# Mutating a nanobody against sporulation protein YabP

Target, YabP from a Bacillota bacterium: MAESKIPGTEHKLVLLNQEQMDLSGISRVESFNPEEILLETSLGLLTIKGEGLDMHNLNLERGVVEIAGLVTEIRYSERTAGKRSILEKIFR

Starting nanobody, numbered sequentially rather than by an antibody scheme: QVQLQESGGGLVQAGGSLRLSCAASGNISDIDAMGWYRQAPGKEREFVAAIFSGGNTSYADSVKGRFTISRDNAKNTVYLQMNSLKPEDTAVYYCASLNTDYWGQGTQVTVSS

Folding the sequences together gives this model.
């Protein structure tokens, strides 16, 4: 039987010293700034707050994200229909 | 339905520059983040750069300081300015929507030594 390789749907979060976070199971990046990153995971919406946050090796095909910077809050919430903000659109 | 169309690829000497464009059309009101990925022969597709609706950007370590992602909201276009190109940058470059999972068809960039 040929192996069916499905990218990891398992969500993991590993935080080292409050300064380096490795994530799996990330399907989308909803928003990003140095104080707040909003990600869609297999389990719902993930909010990461901090200072000087930056994303490295963002591989959404494999669902892997590396975040550096001081992490001060990690919050999971229910996945809801995205609330569009007309003022925040990237395109007109 | 969303369409993403890359352009600007080509052959360039090492140390040179290219500017890639990604024009978005269709039902694009839900796109809040755009990015560039690349895939060299025999390698996995890798992240290059992203730009978000608030204007914040992120870059892979291998391109920081050399590549700049930007946007023109009036033209619904995202750009990747690639400077100081190296042979290691040779790849097919794809533009993608990071929050809605739409992909372009890719444009070839070849950097000769």
């Amino acid at each position: 039987m040929a192996e069916s390789k499905i990218p990891g749907t398992e969500h993991k979060l590993v935080l080292l010293n409050q300064e380096q976070m490795d994530l799996s199971g990330i399907s989308r990046v909803e928003s990003f700034n140095p104080e707040e990153i909003l990600l869609e995971t297999s389990l719902g919406l993930l909010t990461i707050k901090g200072e000087g946050l930056d994303m490295h090796n963002l591989n959404l095909e494999r669902g892997v994200v590396e975040i550096a910077g001081l992490v001060t809050e990690i919050r999971y919430s229910e996945r809801t229909a995205g609330k569009r903000s007309i003022l925040e659109k990237i395109f007109r | 339905q969303v369409q993403l169309q890359e352009s600007g690829g080509g052959l360039v000497q090492a140390g040179g520059s290219l500017r890639l464009s990604c024009a978005a059309s269709g039902n694009i009101s839900d796109i809040d983040a755009m990015g560039w990925y690349r895939q060299a022969p025999g390698k996995e597709r890798e992240f290059v750069a992203a730009i978000f609706s608030g204007g914040n950007t992120s870059y892979a370590d291998s391109v920081k300081g050399r590549f700049t992602i930007s946007r023109d909201n009036a033209k619904n276009t995202v750009y990747l300015q690639m400077n100081s190109l190296k042979p290691e940058d040779t790849a097919v470059y794809y533009c993608a929507s990071l929050n809605t999972d739409y992909w372009g068809q890719g444009t070839q960039v070849t950097v000769s030594s």

All structures and binding changes here come from a model's assessment of each variant's interface, not from measurement.

## CDR3 and CDR2

What happens when the nanobody's leucine 98, which grazes the target's Arg28, Val29, Leu58 and Leu60, mutates to glutamate?

Predicted affinity falls sharply against the starting design, and the complex cannot be modelled reliably. A charge is probably costly in these largely hydrophobic surroundings.

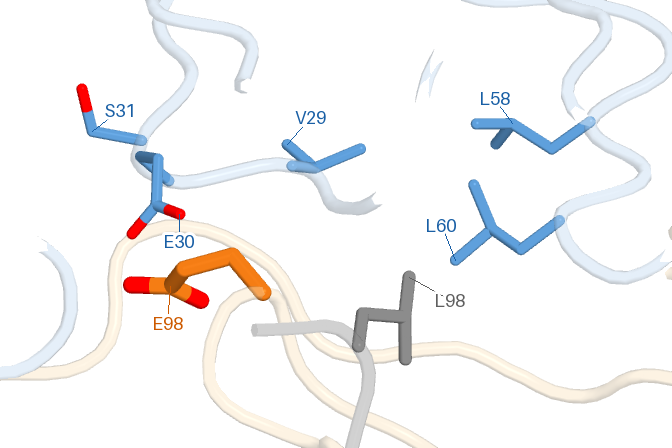
Leucine 98 (gray) to glutamate (orange), with target Val29, Glu30, Ser31, Leu58 and Leu60 in blue. The close-ups each come from a single predicted structure, whose polar contacts are dashed; the text follows the consensus of the predictions, so the two can differ.

Serine 58 hydrogen-bonds to the target's Asp54, so what does changing it to phenylalanine do?

It is predicted to weaken binding greatly, leaving no dependable pose. The ring may be too large for the space.

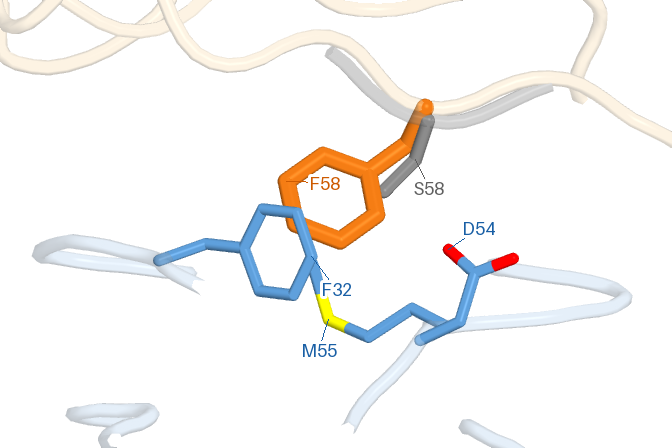
Serine 58 to phenylalanine, overlaid on the earlier pose, beside target Phe32, Asp54 and Met55.

## CDR1 and CDR2

What about isoleucine 28 to valine, phenylalanine 52 to isoleucine and tyrosine 59 to leucine together?

Ile28 rests on the target's Phe91, Phe52 meets its Val29, Phe32 and Met55, and Tyr59 skims its Met55. The variant comes out far behind in the prediction, its placement uncertain. Losing the Phe52 ring is a plausible cause, but this trial cannot separate the mutations.

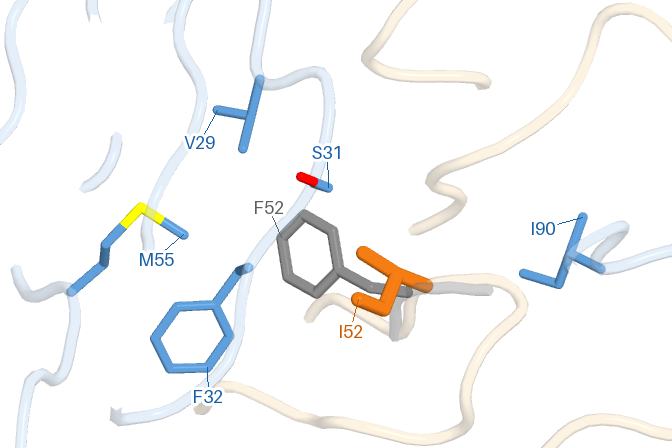
Phenylalanine 52 to isoleucine, overlaid on the earlier pose, near target Val29, Phe32 and Met55.

How does serine 58 to tyrosine fare at the hydrogen bond with target Asp54?

Computed binding goes down steeply, and no trustworthy pose emerges. Tyrosine keeps a hydroxyl, but its bulk likely causes the same crowding as phenylalanine.

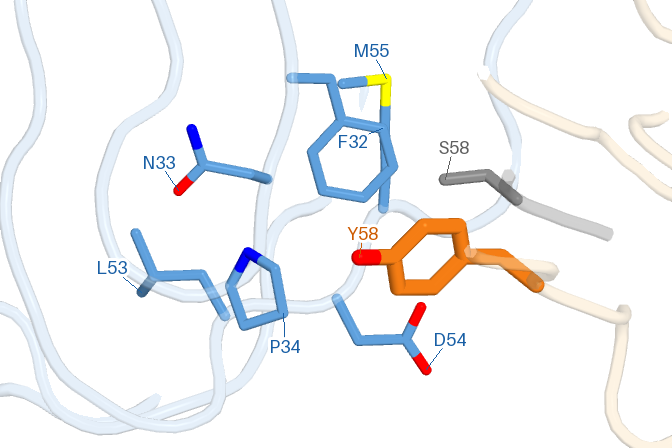
Serine 58 to tyrosine, near target Phe32, Asp54 and Met55.

What if methionine 34, which lies against the target's Ile90 and Phe91, changes to tyrosine?

The predicted effect is strongly negative, with the docking unresolved. A rigid, polar-tipped ring may not fit where flexible methionine does.

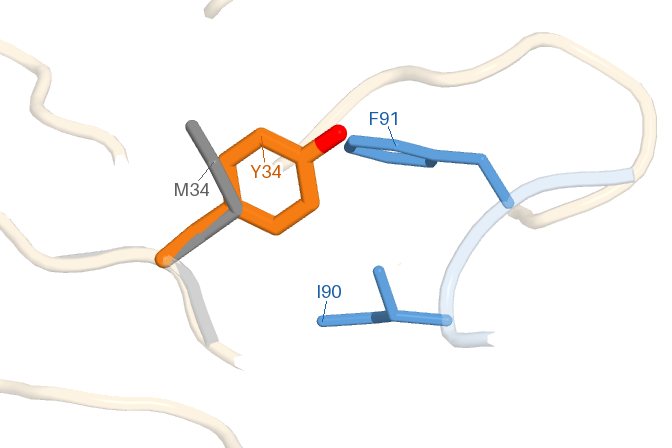
Methionine 34 to tyrosine, overlaid on the earlier pose, with target Ile90 and Phe91.

And serine 58 to alanine, which removes the hydroxyl that bonds to target Asp54?

Predicted affinity rises, and this variant replaces the starting design as the current lead. Ala58 nestles against target Met55. The nanobody's Ile31 gains packing and a backbone-to-backbone hydrogen bond with target Ile90, and its Asn99 settles against target Arg28, though its Asn76 loses a hydrogen bond to target Arg92. Small size seems to matter more at position 58 than the hydroxyl.

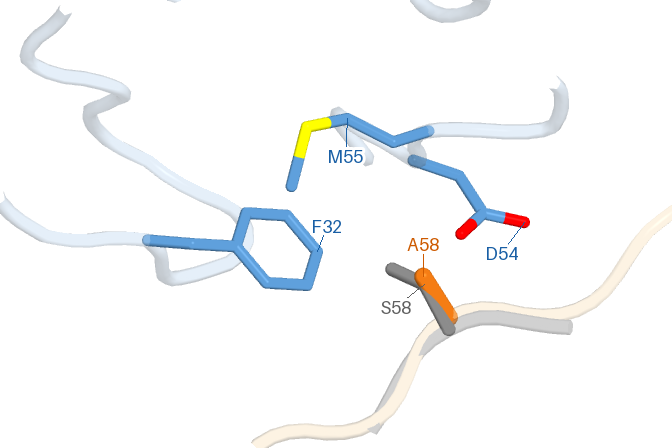
Serine 58 to alanine, with target Phe32, Asp54 and Met55.

What does methionine 34 to phenylalanine do to the contact with target Ile90 and Phe91?

It comes out far behind the current lead in the prediction, without a credible pose. Since phenylalanine lacks tyrosine's hydroxyl, the ring itself is the likelier problem in both trials.

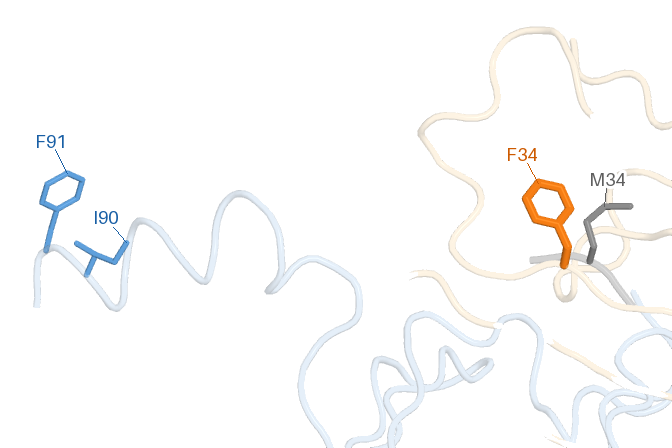
Methionine 34 to phenylalanine, beside target Ile90 and Phe91.

## The target's backbone at Val29 and Phe32

What follows from asparagine 99 to leucine, where asparagine leans on target Arg28 and hydrogen-bonds to the backbone of target Val29?

Computed binding drops a long way, and the arrangement becomes uncertain. Leucine's side chain cannot form hydrogen bonds, which may leave that backbone without a partner.

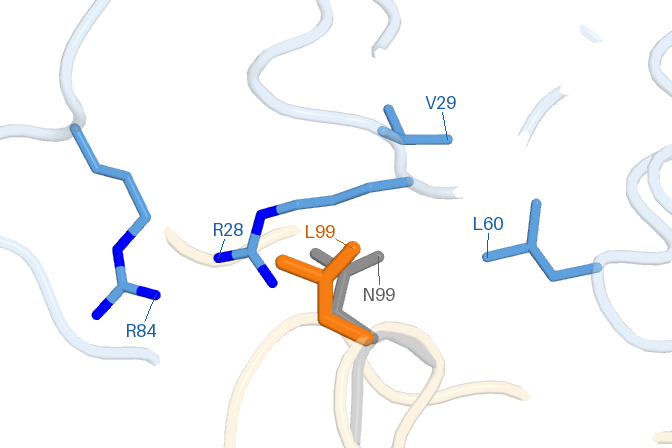
Asparagine 99 to leucine, overlaid on the earlier pose, near target Arg28 and Val29.

Asparagine 56 touches target Phe32 and Asn33 and hydrogen-bonds to the Phe32 backbone, so what does a mutation to valine do?

Predicted affinity falls heavily, with no reliable pose. The likely cost is the missing amide, though branching close to the backbone could also strain the loop.

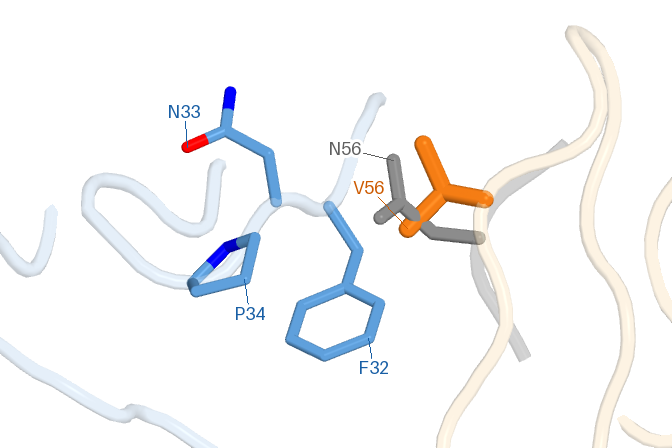
Asparagine 56 to valine, with target Phe32, Asn33 and Pro34.

## Across the CDR loops

What is the combined effect of isoleucine 31 to valine, phenylalanine 52 to methionine and glycine 54 to proline?

Ile31 contacts target Ile90 and Phe91 and pairs backbones with Ile90, Phe52 sits on target Val29, Phe32 and Met55, and Gly54 brushes target Glu88. The set is predicted to weaken binding severely and gives no convincing complex. Reduced hydrophobic packing or a loop constrained by proline could be responsible, but neither is isolated.

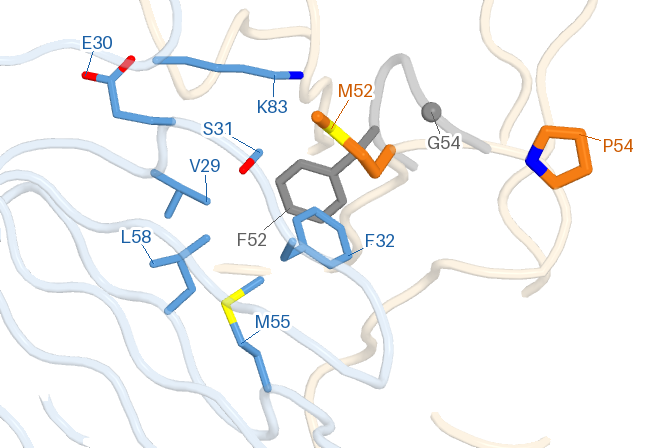
Phenylalanine 52 to methionine and glycine 54 to proline, near target Val29, Phe32 and Met55.

How do isoleucine 28 to threonine, tyrosine 59 to arginine and aspartate 101 to tyrosine fare together?

Ile28 contacts target Phe91, Tyr59 only grazes target Met55 and His56, and Asp101 lies near the similarly charged target Glu61. Computed binding goes up, and all three mutations enter the current lead.

Tyr101 hydrogen-bonds to the target's Ser27 backbone and lies against its Leu60 and Glu61, while nanobody Trp103 gains a hydrogen bond to that glutamate. Arg59 takes over the salt bridge to target Asp54 from nanobody Lys64, and Thr28 scarcely reaches Phe91. Relieved repulsion and added packing plausibly help, but no single mutation can be credited.

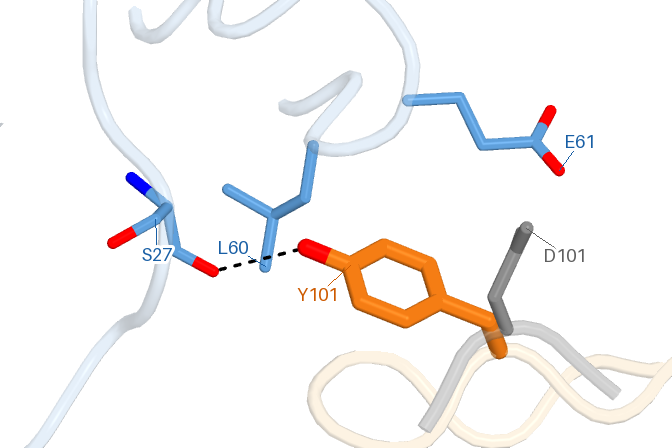
Aspartate 101 to tyrosine, with target Ser27, Leu60 and Glu61.

What about asparagine 56 to isoleucine, replacing the amide that bonds to the target's Phe32 backbone beside Asn33?

The predicted effect is large and negative. Ile56 touches target Phe32, Asn33 and Pro34, but the hydrogen bond is gone. The nanobody's Arg71 and Tyr101 also lose packing with target Ile90 and Glu61, respectively. As with valine, a hydrophobic side chain apparently cannot stand in for the amide.

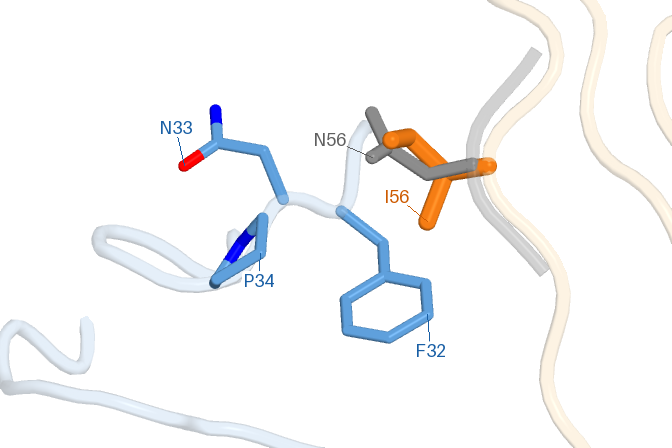
Asparagine 56 to isoleucine, with target Phe32, Asn33 and Pro34.

What happens when serine 29, whose backbone hydrogen-bonds to target Lys89, changes to glutamine?

Predicted affinity holds about level, so the current lead keeps serine. Gln29 retains the bond and adds packing on Lys89, while nanobody Asp32 reaches target Leu87. The bond needs no particular side chain, and the added contacts bring no evident benefit.

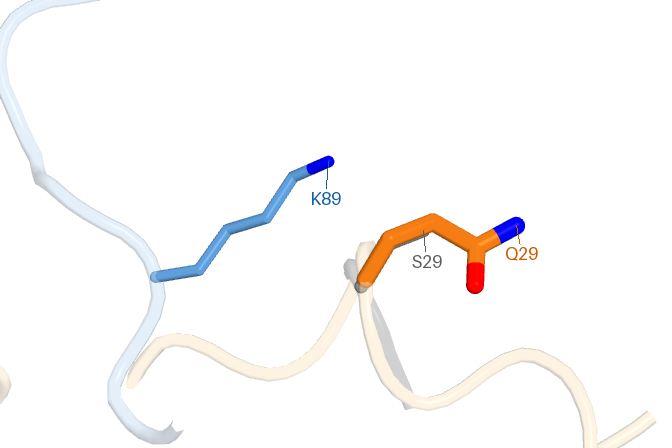
Serine 29 to glutamine, beside target Lys89.

## The target's Leu58, Leu60 and Arg28

How does leucine 98 to valine fare, given leucine's glancing contact with target Leu58 and Leu60?

It is predicted to strengthen binding and joins the current lead. Val98 packs against both leucines, and nanobody Thr28 now rests on target Phe91. The compact side chain probably fits this patch better while staying hydrophobic, unlike glutamate.

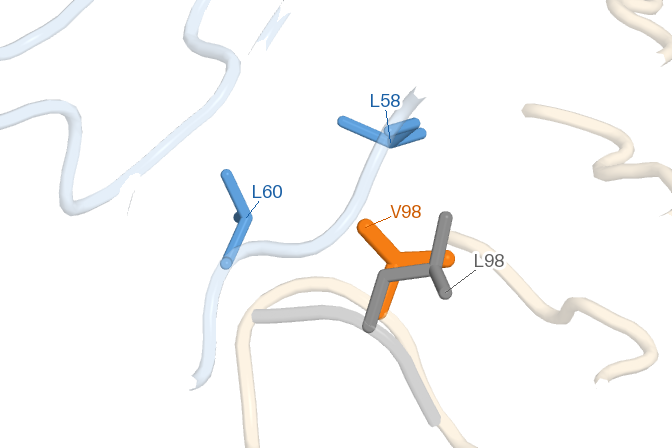
Leucine 98 to valine, with target Leu58 and Leu60.

What if valine 98, seated against those two target leucines, then changes to proline?

Computed binding goes down, and valine stays. Pro98 keeps the contact with target Leu58 but loses Leu60, and its ring may also restrict the CDR3 backbone.

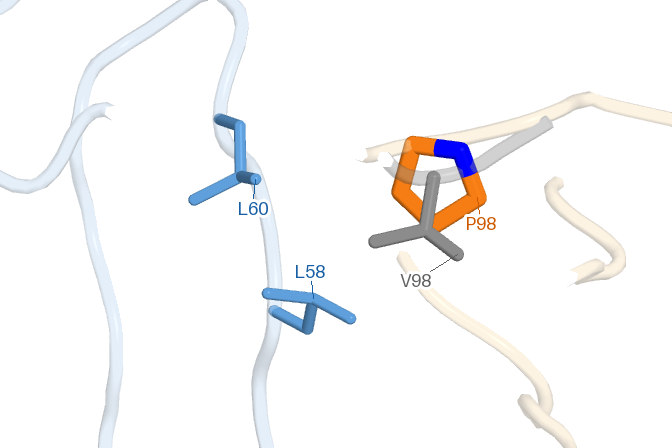
Valine 98 to proline, with target Leu58 and Leu60.

Aspartate 32 forms a salt bridge with target Arg28, so what does lengthening it to glutamate do?

The variant comes out behind in the prediction and is not kept. Glu32 preserves the bridge and touches target Leu87. However, nanobody Thr28 and Ser53 lose packing on target Phe91 and Ile90, respectively, and nanobody Asn76 loses a hydrogen bond to the target's Arg92 backbone, which the current lead has regained. The extra length may nudge the target's tail aside.

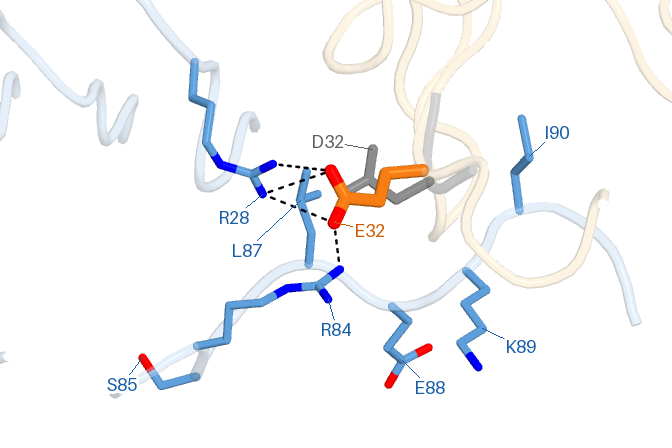
Aspartate 32 to glutamate, near target Arg28, Leu87 and Ile90.

## The whole interface

The best design comes out far ahead of the start in the prediction. It carries isoleucine 28 to threonine, serine 58 to alanine, tyrosine 59 to arginine, leucine 98 to valine and aspartate 101 to tyrosine.

Its sequence: QVQLQESGGGLVQAGGSLRLSCAASGNTSDIDAMGWYRQAPGKEREFVAAIFSGGNTARADSVKGRFTISRDNAKNTVYLQMNSLKPEDTAVYYCASVNTYYWGQGTQVTVSS

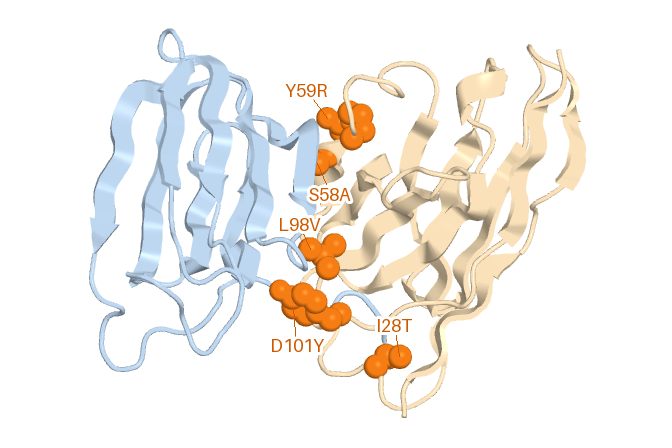
The final complex, with the target pale blue, the nanobody pale orange and mutated side chains as orange spheres.

What does YabP want from a binder?

The predictions favor hydrophobic packing in three places. The nanobody's Ile31 and Met34, aided by framework residues, hold target Ile90 and Phe91. Its Phe52 covers target Val29, Phe32 and Met55, with a small Ala58 alongside. Its compact Val98 meets target Leu58 and Leu60, with Tyr101 also on Leu60.

They also favor keeping the nanobody's Asn56 and Asn99 for hydrogen bonds to the target's backbone. Complementary charges complete the modelled interface: nanobody Asp32, Glu44, Arg45 and Arg59 pair with target Arg28, Arg62, Glu61 and Asp54, respectively.

On the nanobody, the predictions argue against aromatic rings at 34 or 58, hydrophobic replacements at 56 or 99, glutamate or proline at 98, and a longer acid at 32.